# Substitutions in a minibinder against a bacterial DUF86 domain-containing protein

Target, a bacterial DUF86 domain-containing protein: MRTDRLYLADITEAAEDIQRFIGTTTENEFVGHDMMKSAVLQKLMVIGEAASRISAELTARHPEIPWRDIAGFRNIAVHAYFSVDWRIVWATATKDVPALAEQILALQH

Starting minibinder, 90 residues: SRPRDQRGWAQLLFEFASSAIEDMQENGPTEEGLEMLAKLLDNLAEPGDDRVRRAIEAAGGMEDELERLAARHEELVAEFEAEVAADEAQ

This is the structural model for those sequences.
């Protein structure tokens, strides 16, 4: 659907932004980088919101993508990251996000 | 496959839910924190990844963890409601 195409683009753009923000940053450097952590988290929320808006038709055709889990990130409040383990955030940003971007590109052919 | 060495989207949601519980246990419940936690727990109750679902079933632990987190959420809601009632009595 045309609307799905916009949301898929939002996902890939946010994924590219995360990759650009992190660049060659190591895990230890990321954990101590307050601005980068906030920027990455904001983009994860953008990905979650976009995923939540993708049509049931498209999500049913692509069950290999965990749409519901990804959409859950729309629910994270920006100001509520008290004792989160930022190494887990870093792993998601550097492994799961690029993998999702590749899956989204494959949907387009 | 191992929790700390490999991260799935659901694993990070669990981390956020656990972190929110810890914060509210330490600093007291907030309406915003309780709302976020409720939404995260609802999302986790039906994992979107079949590999995650199968790992949960095989390990037998994730359903118990979800029940534990839900019970702690209910306790925090009760604490929040008691605090509101006490404030209104003043």
């Amino acid at each position: 659907m045309r609307t799905d195409r916009l949301y898929l683009a939002d996902i890939t753009e946010a994924a590219e932004d995360i990759q650009r923000f992190i660049g060659t940053t190591t895990e230890n450097e990321f954990v101590g980088h307050d601005m980068m952590k906030s920027a990455v988290l904001q983009k994860l929320m953008v990905i979650g919101e976009a995923a939540s808006r993708i049509s049931a038709e498209l999500t049913a055709r692509h069950p290999e993508i965990p749409w519901r889990d990804i959409a859950g990130f729309r629910n994270i409040a920006v100001h509520a990251y008290f004792s989160v383990d930022w190494r887990i955030v870093w792993a998601t940003a550097t492994k799961d996000v690029p993998a999702l971007a590749e899956q989204i590109l494959a949907l387009q052919h | 496959s191992r929790p700390r060495d490999q991260r799935g989207w659901a694993q990070l949601l669990f981390e956020f839910a656990s972190s929110a519980i810890e914060d509210m246990q330490e600093n007291g419940p907030t309406e915003e924190g309780l709302e976020m936690l409720a939404k995260l727990l609802d999302n986790l109750a039906e994992p979107g990844d079949d590999r995650v679902r199968r790992a949960i079933e095989a390990a037998g632990g994730m359903e118990d963890e979800l029940e534990r987190l839900a019970a702690r959420h209910e306790e925090l809601v009760a604490e929040f409601e008691a605090e509101v009632a006490a404030d209104e009595a003043q």

All structures and binding outcomes here are computed predictions, not laboratory measurements.

The site centres on a largely hydrophobic patch of the target that includes L44, I70, F73, I76, V84, I88, V97 and L100. Binder helix 1 covers it with W9, L12, L13 and F16, while helix 2 runs past target R68, G72, N75 and A77. Each design is made from the best so far, called the incumbent, and every substitution is in the binder.

## Design 1: M36R, E46D, P47S

M36R, E46D and P47S are evaluated together, and the result is a looser predicted binder than the starting design. Binder M36 lies against target I76, A77 and A80, whereas arginine keeps only A77. D46 forms a salt bridge with target R68, which apparently cannot offset the other changes.

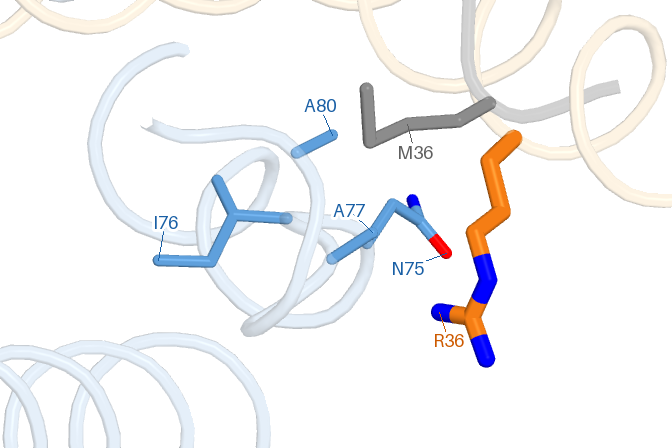
M36R near target N75, I76, A77 and A80, with the old side chain gray, the new one orange and target residues blue. Each close-up shows one of several predicted models, with close polar atoms joined by dashes; the discussion ignores those that don't recur across predictions.

## Design 2: R7L, S19T, D23A

If R7L, S19T and D23A go ahead, the incumbent is expected to remain the better binder. In helix 1, S19 meets target S83 and V84, but the branched threonine meets only V84. Positions 7 and 23 lose glancing contacts with target D96 and F82, so any of these losses could matter.

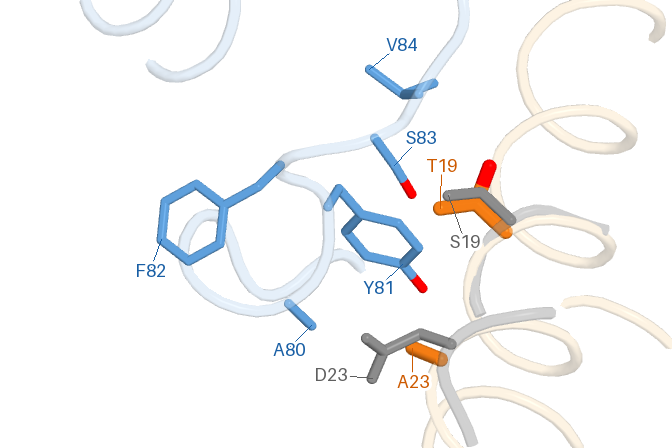
S19T and D23A beside target Y81, F82, S83 and V84.

## Design 3: E15L, D23E

Versus the incumbent, the E15L and D23E variant is predicted to be much the weaker binder. Binder E15 touches target V84, D85 and I88 and hydrogen-bonds to the D85 backbone. Leucine cannot make that bond and retains only I88. The binder also shifts, separating its F16 from target Y81.

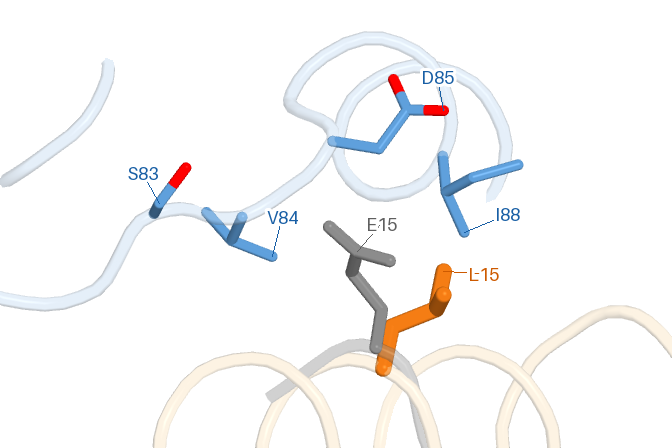
E15L beside target V84, D85 and I88.

## Design 4: E15A, D49E, M62K

With E15A, D49E and M62K, the binder's modelled hold on the target tightens, and all three are carried forward. A15 only grazes target V84 and I88, and neither E49 nor K62 makes a lasting contact. Elsewhere, binder R2 gains a salt bridge to target D69, and P3 meets target E64. These N-terminal contacts may explain the gain, but no single substitution can be credited.

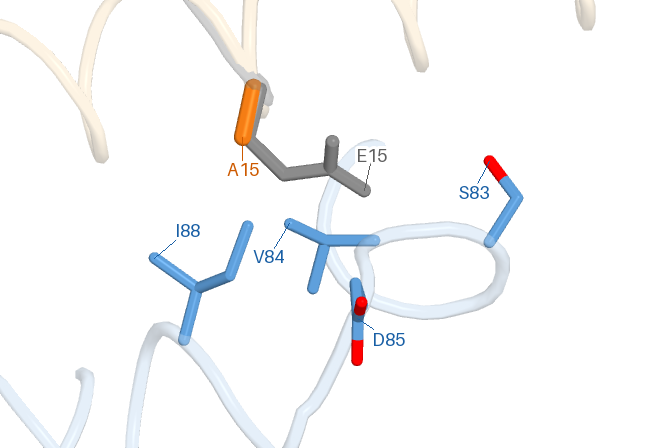
E15A beside target V84, D85 and I88.

## Design 5: A45E

When A45E is introduced into the incumbent, predicted binding declines sharply. The backbone of binder A45, in the loop after helix 2, hydrogen-bonds to target R68. Glutamate might seem a good partner for arginine, yet it loses this bond and forms no salt bridge. Binder N43 also loses its bond to target N75, suggesting a disturbance beyond the loop.

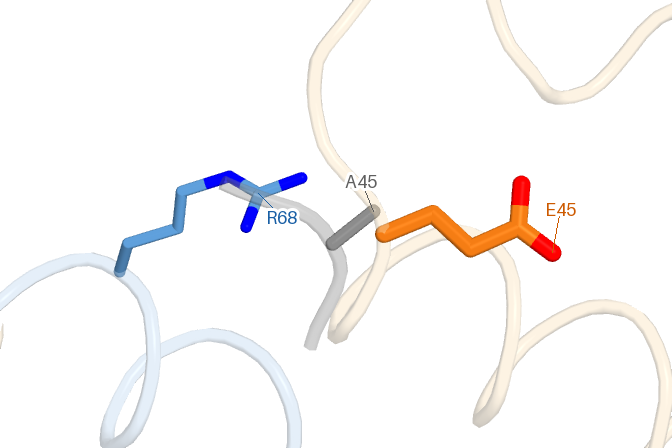
A45E near target R68.

## Design 6: M36Q, K39A, N43Y

The substitutions under evaluation are M36Q, K39A and N43Y, and they give a looser predicted binder than the incumbent. Along helix 2, Q36 leaves target I76 and A77 for N75 and H79, while A39 no longer reaches N75. Y43 trades hydrogen bonds with target R68 for one with D69. The binder repositions, and its R2 salt bridge is lost.

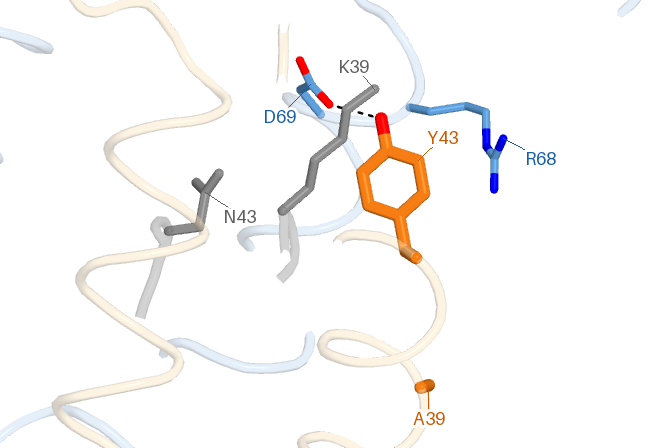
N43Y and K39A near target R68 and D69, with the old binder laid onto the new pose.

## Design 7: K39R, G61S

If K39R and G61S are made, the incumbent is predicted to be outperformed, so both are kept. R39 rests against target N75 as lysine did, and S61 lies in a loop off the interface. Binder W9 gains contact with target D69, but hydrogen bonds from binder N43 and A45 disappear. The contacts do not clearly explain the gain.

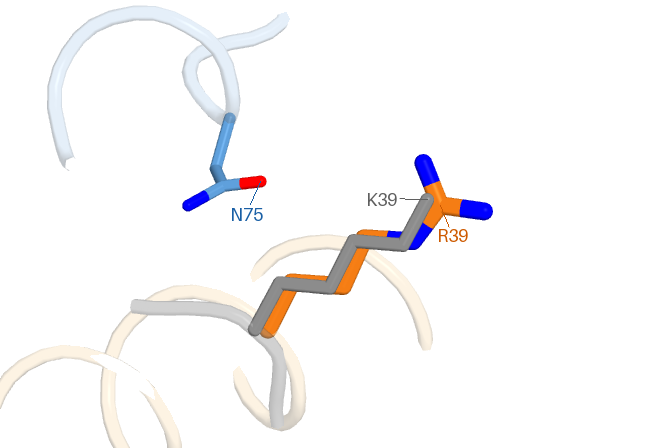
K39R beside target N75.

## Design 8: M36F, L40F, A45P

Compared with the incumbent, the M36F, L40F and A45P variant is a far weaker binder in the prediction. F36 still reaches target I76 and A77, but F40 loses leucine's contacts with N75 and I76. Proline restricts the loop backbone, which may be why nearby binder D42 loses its hydrogen bond to target R68.

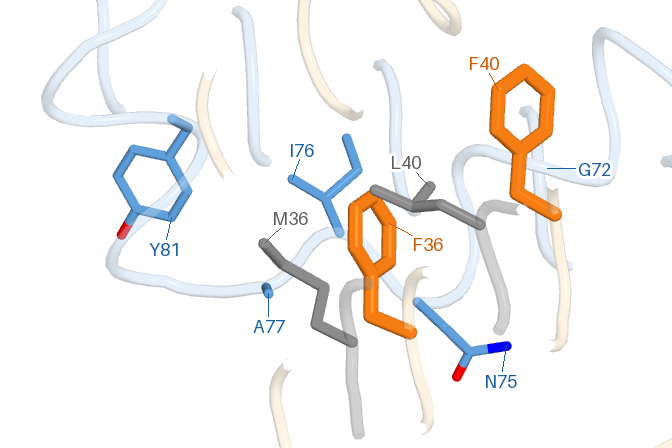
M36F and L40F near target N75, I76, A77 and Y81.

## Design 9: R2N, W9F, N43D

With R2N, W9F and N43D, the computed hold on the target loosens greatly. N2 cannot keep the salt bridge to target D69. F9 stays in the hydrophobic pocket, but its smaller ring misses target L44 and D69. D43 gains a salt bridge with target R74 while giving up the hydrogen bonds to R68. The individual costs cannot be separated.

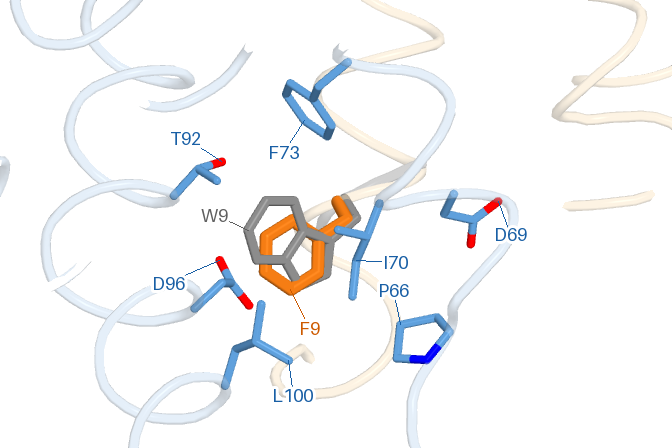
W9F among target D69, I70, F73, T92 and L100.

## Design 10: Q6E

When Q6E enters the incumbent, predicted binding declines. This N-terminal loop position still touches target P66, but now places a negative charge near target D69. Repulsion is the likely cause, and binder P3 also loses its contact with P66.

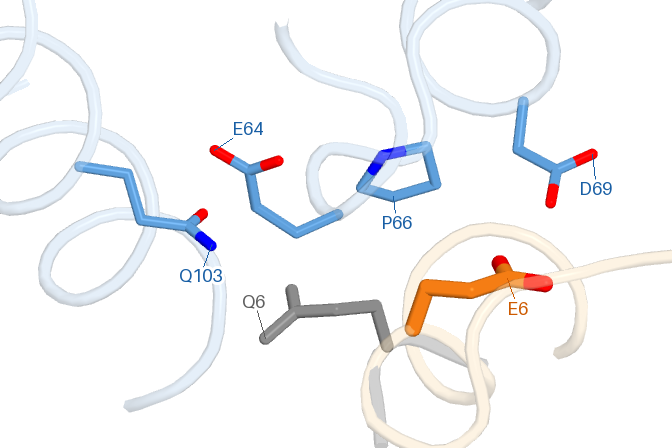
Q6E near target E64, P66 and D69.

## Design 11: F16L

F16L is evaluated alone, and the result is predicted to bind about as tightly as the incumbent. Leucine keeps target I76 and V84 and exchanges L41 for F73, suggesting that hydrophobic bulk matters more here than an aromatic ring. The incumbent retains F16.

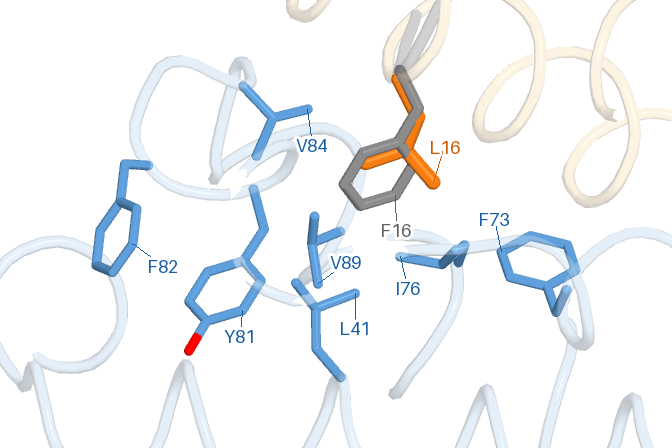
F16L among target L41, F73, I76 and V84.

## Design 12: M36N

If M36N goes ahead, the incumbent stays the better predicted binder. Methionine lies against target I76 and A77, while the shorter, polar asparagine only brushes N75 and A77. The loss of nonpolar contact probably contributes, consistent with the earlier arginine and glutamine variants.

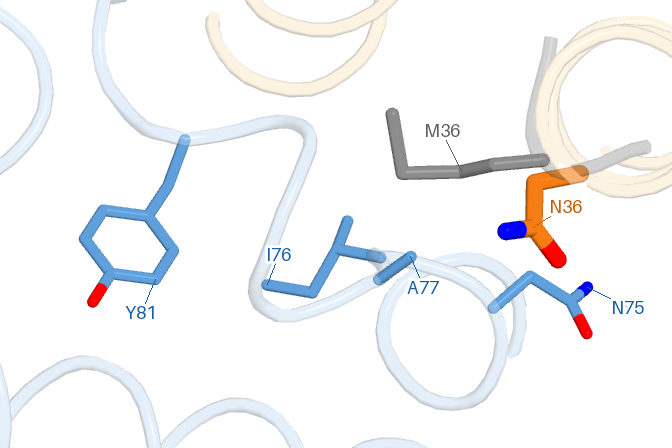
M36N near target N75, I76 and A77.

## Design 13: R2I, P3A, A10D

Against the incumbent, the R2I, P3A and A10D variant is expected to be far weaker. No reliable placement of the binder emerges, so its contacts are unknown. Plausibly, losing R2's salt bridge to target D69 and P3's fit against E64 and P66 frees the N-terminus, while D10 adds a like charge near D69.

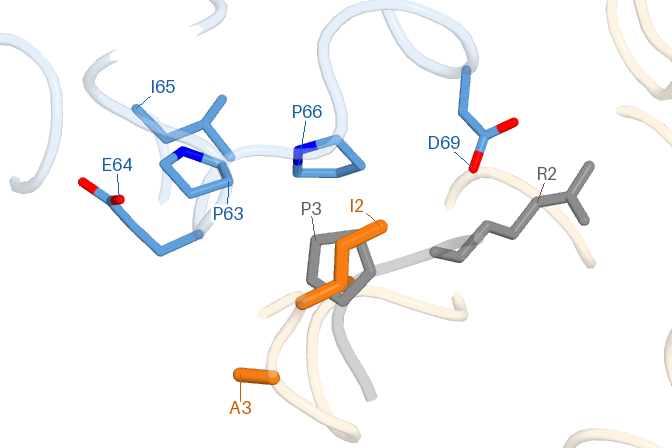
P3A and R2I near target E64, P66 and D69, with the variant laid onto the earlier design's pose.

## Design 14: A15G, D23N

With A15G and D23N, the modelled grip loosens markedly. G15 loses alanine's light touch on target V84 and I88, and position 23 has no persistent contact before or after. Binder S19 loses its hydrogen bond to the target V84 backbone. Glycine may destabilize helix 1, though its effect is not isolated.

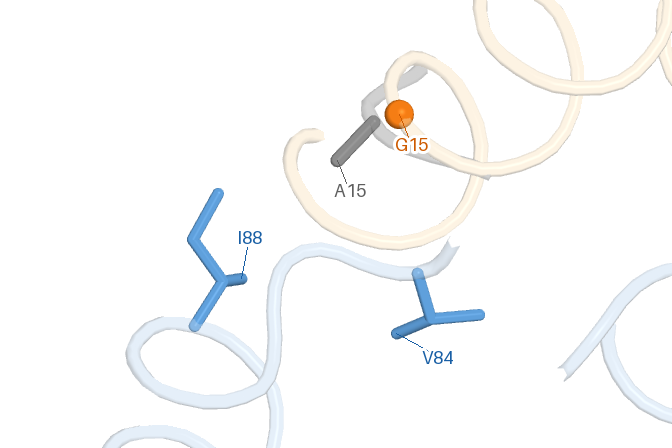
A15G near target V84 and I88.

## Design 15: E49D

When E49D is introduced, predicted binding improves, and this return to the starting residue is carried forward. Neither side chain holds a contact with the target, but binder A45 regains its backbone hydrogen bond to target R68. The shorter aspartate may help the loop settle. This also suggests that D49E was not the source of the gain in design 4.

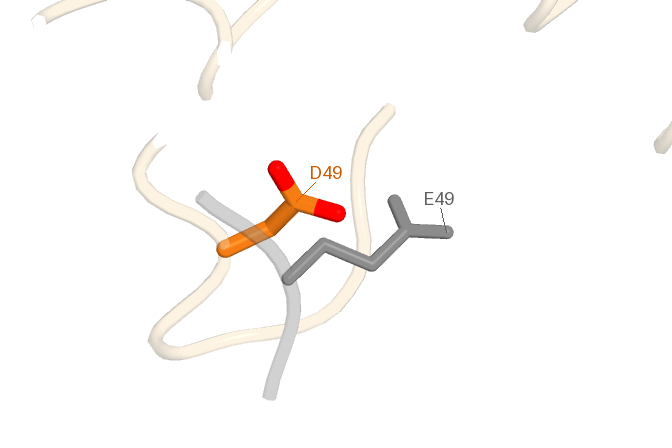
E49D, with no target residue close enough to be drawn.

## Design 16: A15L, D42S, N43T

Here A15L, D42S and N43T are evaluated, and the product is a looser predicted binder than the incumbent. L15 reaches target V84, D85 and I88, and S42 preserves the backbone bond to target R68. T43 keeps its own backbone bond but lacks asparagine's bond to the R68 backbone. Binder S19 and A45 also lose hydrogen bonds, and these losses may outweigh leucine's added contact.

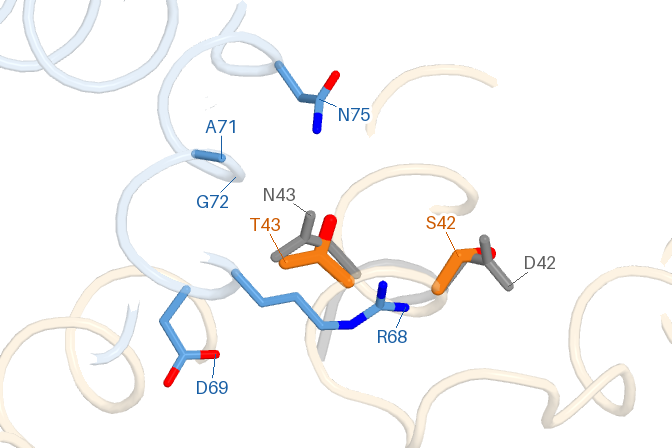
N43T and D42S near target R68, G72 and N75.

## Design 17: L13E, F16I, A17K

If L13E, F16I and A17K are made, the incumbent is predicted to be the better binder by far. Binder L13 covers target D69, G72 and F73, whereas glutamate brings a negative charge close to D69 at the edge of the hydrophobic patch. I16 loses target L41 and Y81, and K17 makes no stable contact. Repulsion and poorer packing may both contribute.

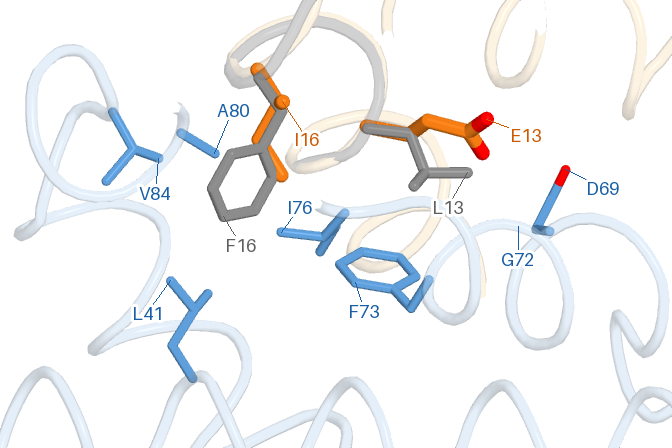
F16I and L13E among target L41, D69, F73, I76 and V84.

## Design 18: A15E, V52L, R72M

Versus the incumbent, the A15E, V52L and R72M variant is predicted to bind about equally well, and it is not adopted. E15 recovers its original contacts, including the bond to the target D85 backbone, while binder L52 and M72 sit off the interface. In this combination, the extra contacts bring no evident benefit.

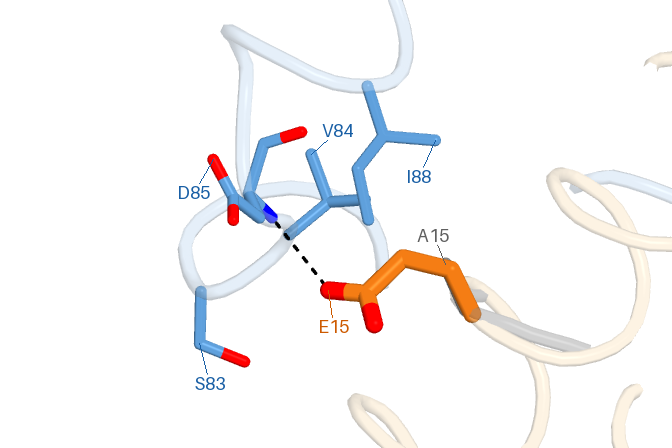
A15E beside target V84, D85 and I88.

## The final design and what the target wants

The best overall is design 15, which carries E15A, K39R, G61S and M62K. Its interface is confidently modelled, and it is predicted to bind far better than the start.

Final sequence: SRPRDQRGWAQLLFAFASSAIEDMQENGPTEEGLEMLARLLDNLAEPGDDRVRRAIEAAGSKEDELERLAARHEELVAEFEAEVAADEAQ

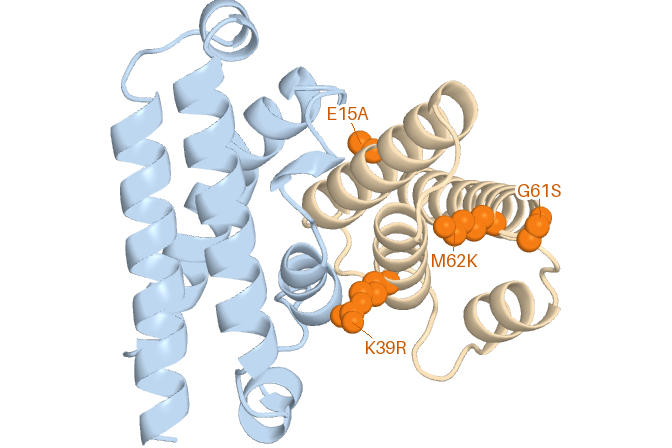
The final complex, with the target pale blue, the binder pale orange and side chains that differ from the start as orange spheres.

The predictions favor a hydrophobic face on helix 1 around target F73: tryptophan at binder position 9, leucines at 12 and 13, and phenylalanine or leucine at 16. Support for W9 and L13 comes from combined substitutions, and for L12 from contacts alone. Alanine or glutamate suits position 15, and serine at 19 supplies hydrogen bonds to target S83 and V84.

Around this core, they favor a flexible nonpolar methionine at binder position 36 against target I76 and A77, and a long basic side chain at 39 beside target N75. Binder N43 and the backbones of D42 and A45 hold target R68, perhaps helped indirectly by binder D49. At the N-terminus, binder R2 pairs with target D69, and P3 lies against target E64 and P66.

The predictions disfavor acidic residues near target D69, polar residues at binder position 36, and glutamate at 45. Designs with glycine or leucine at 15, proline at 45 or a replacement for N43 also fare worse, though always alongside other substitutions. A new salt bridge or a larger side chain is no guarantee of tighter predicted binding, especially when existing contacts are lost.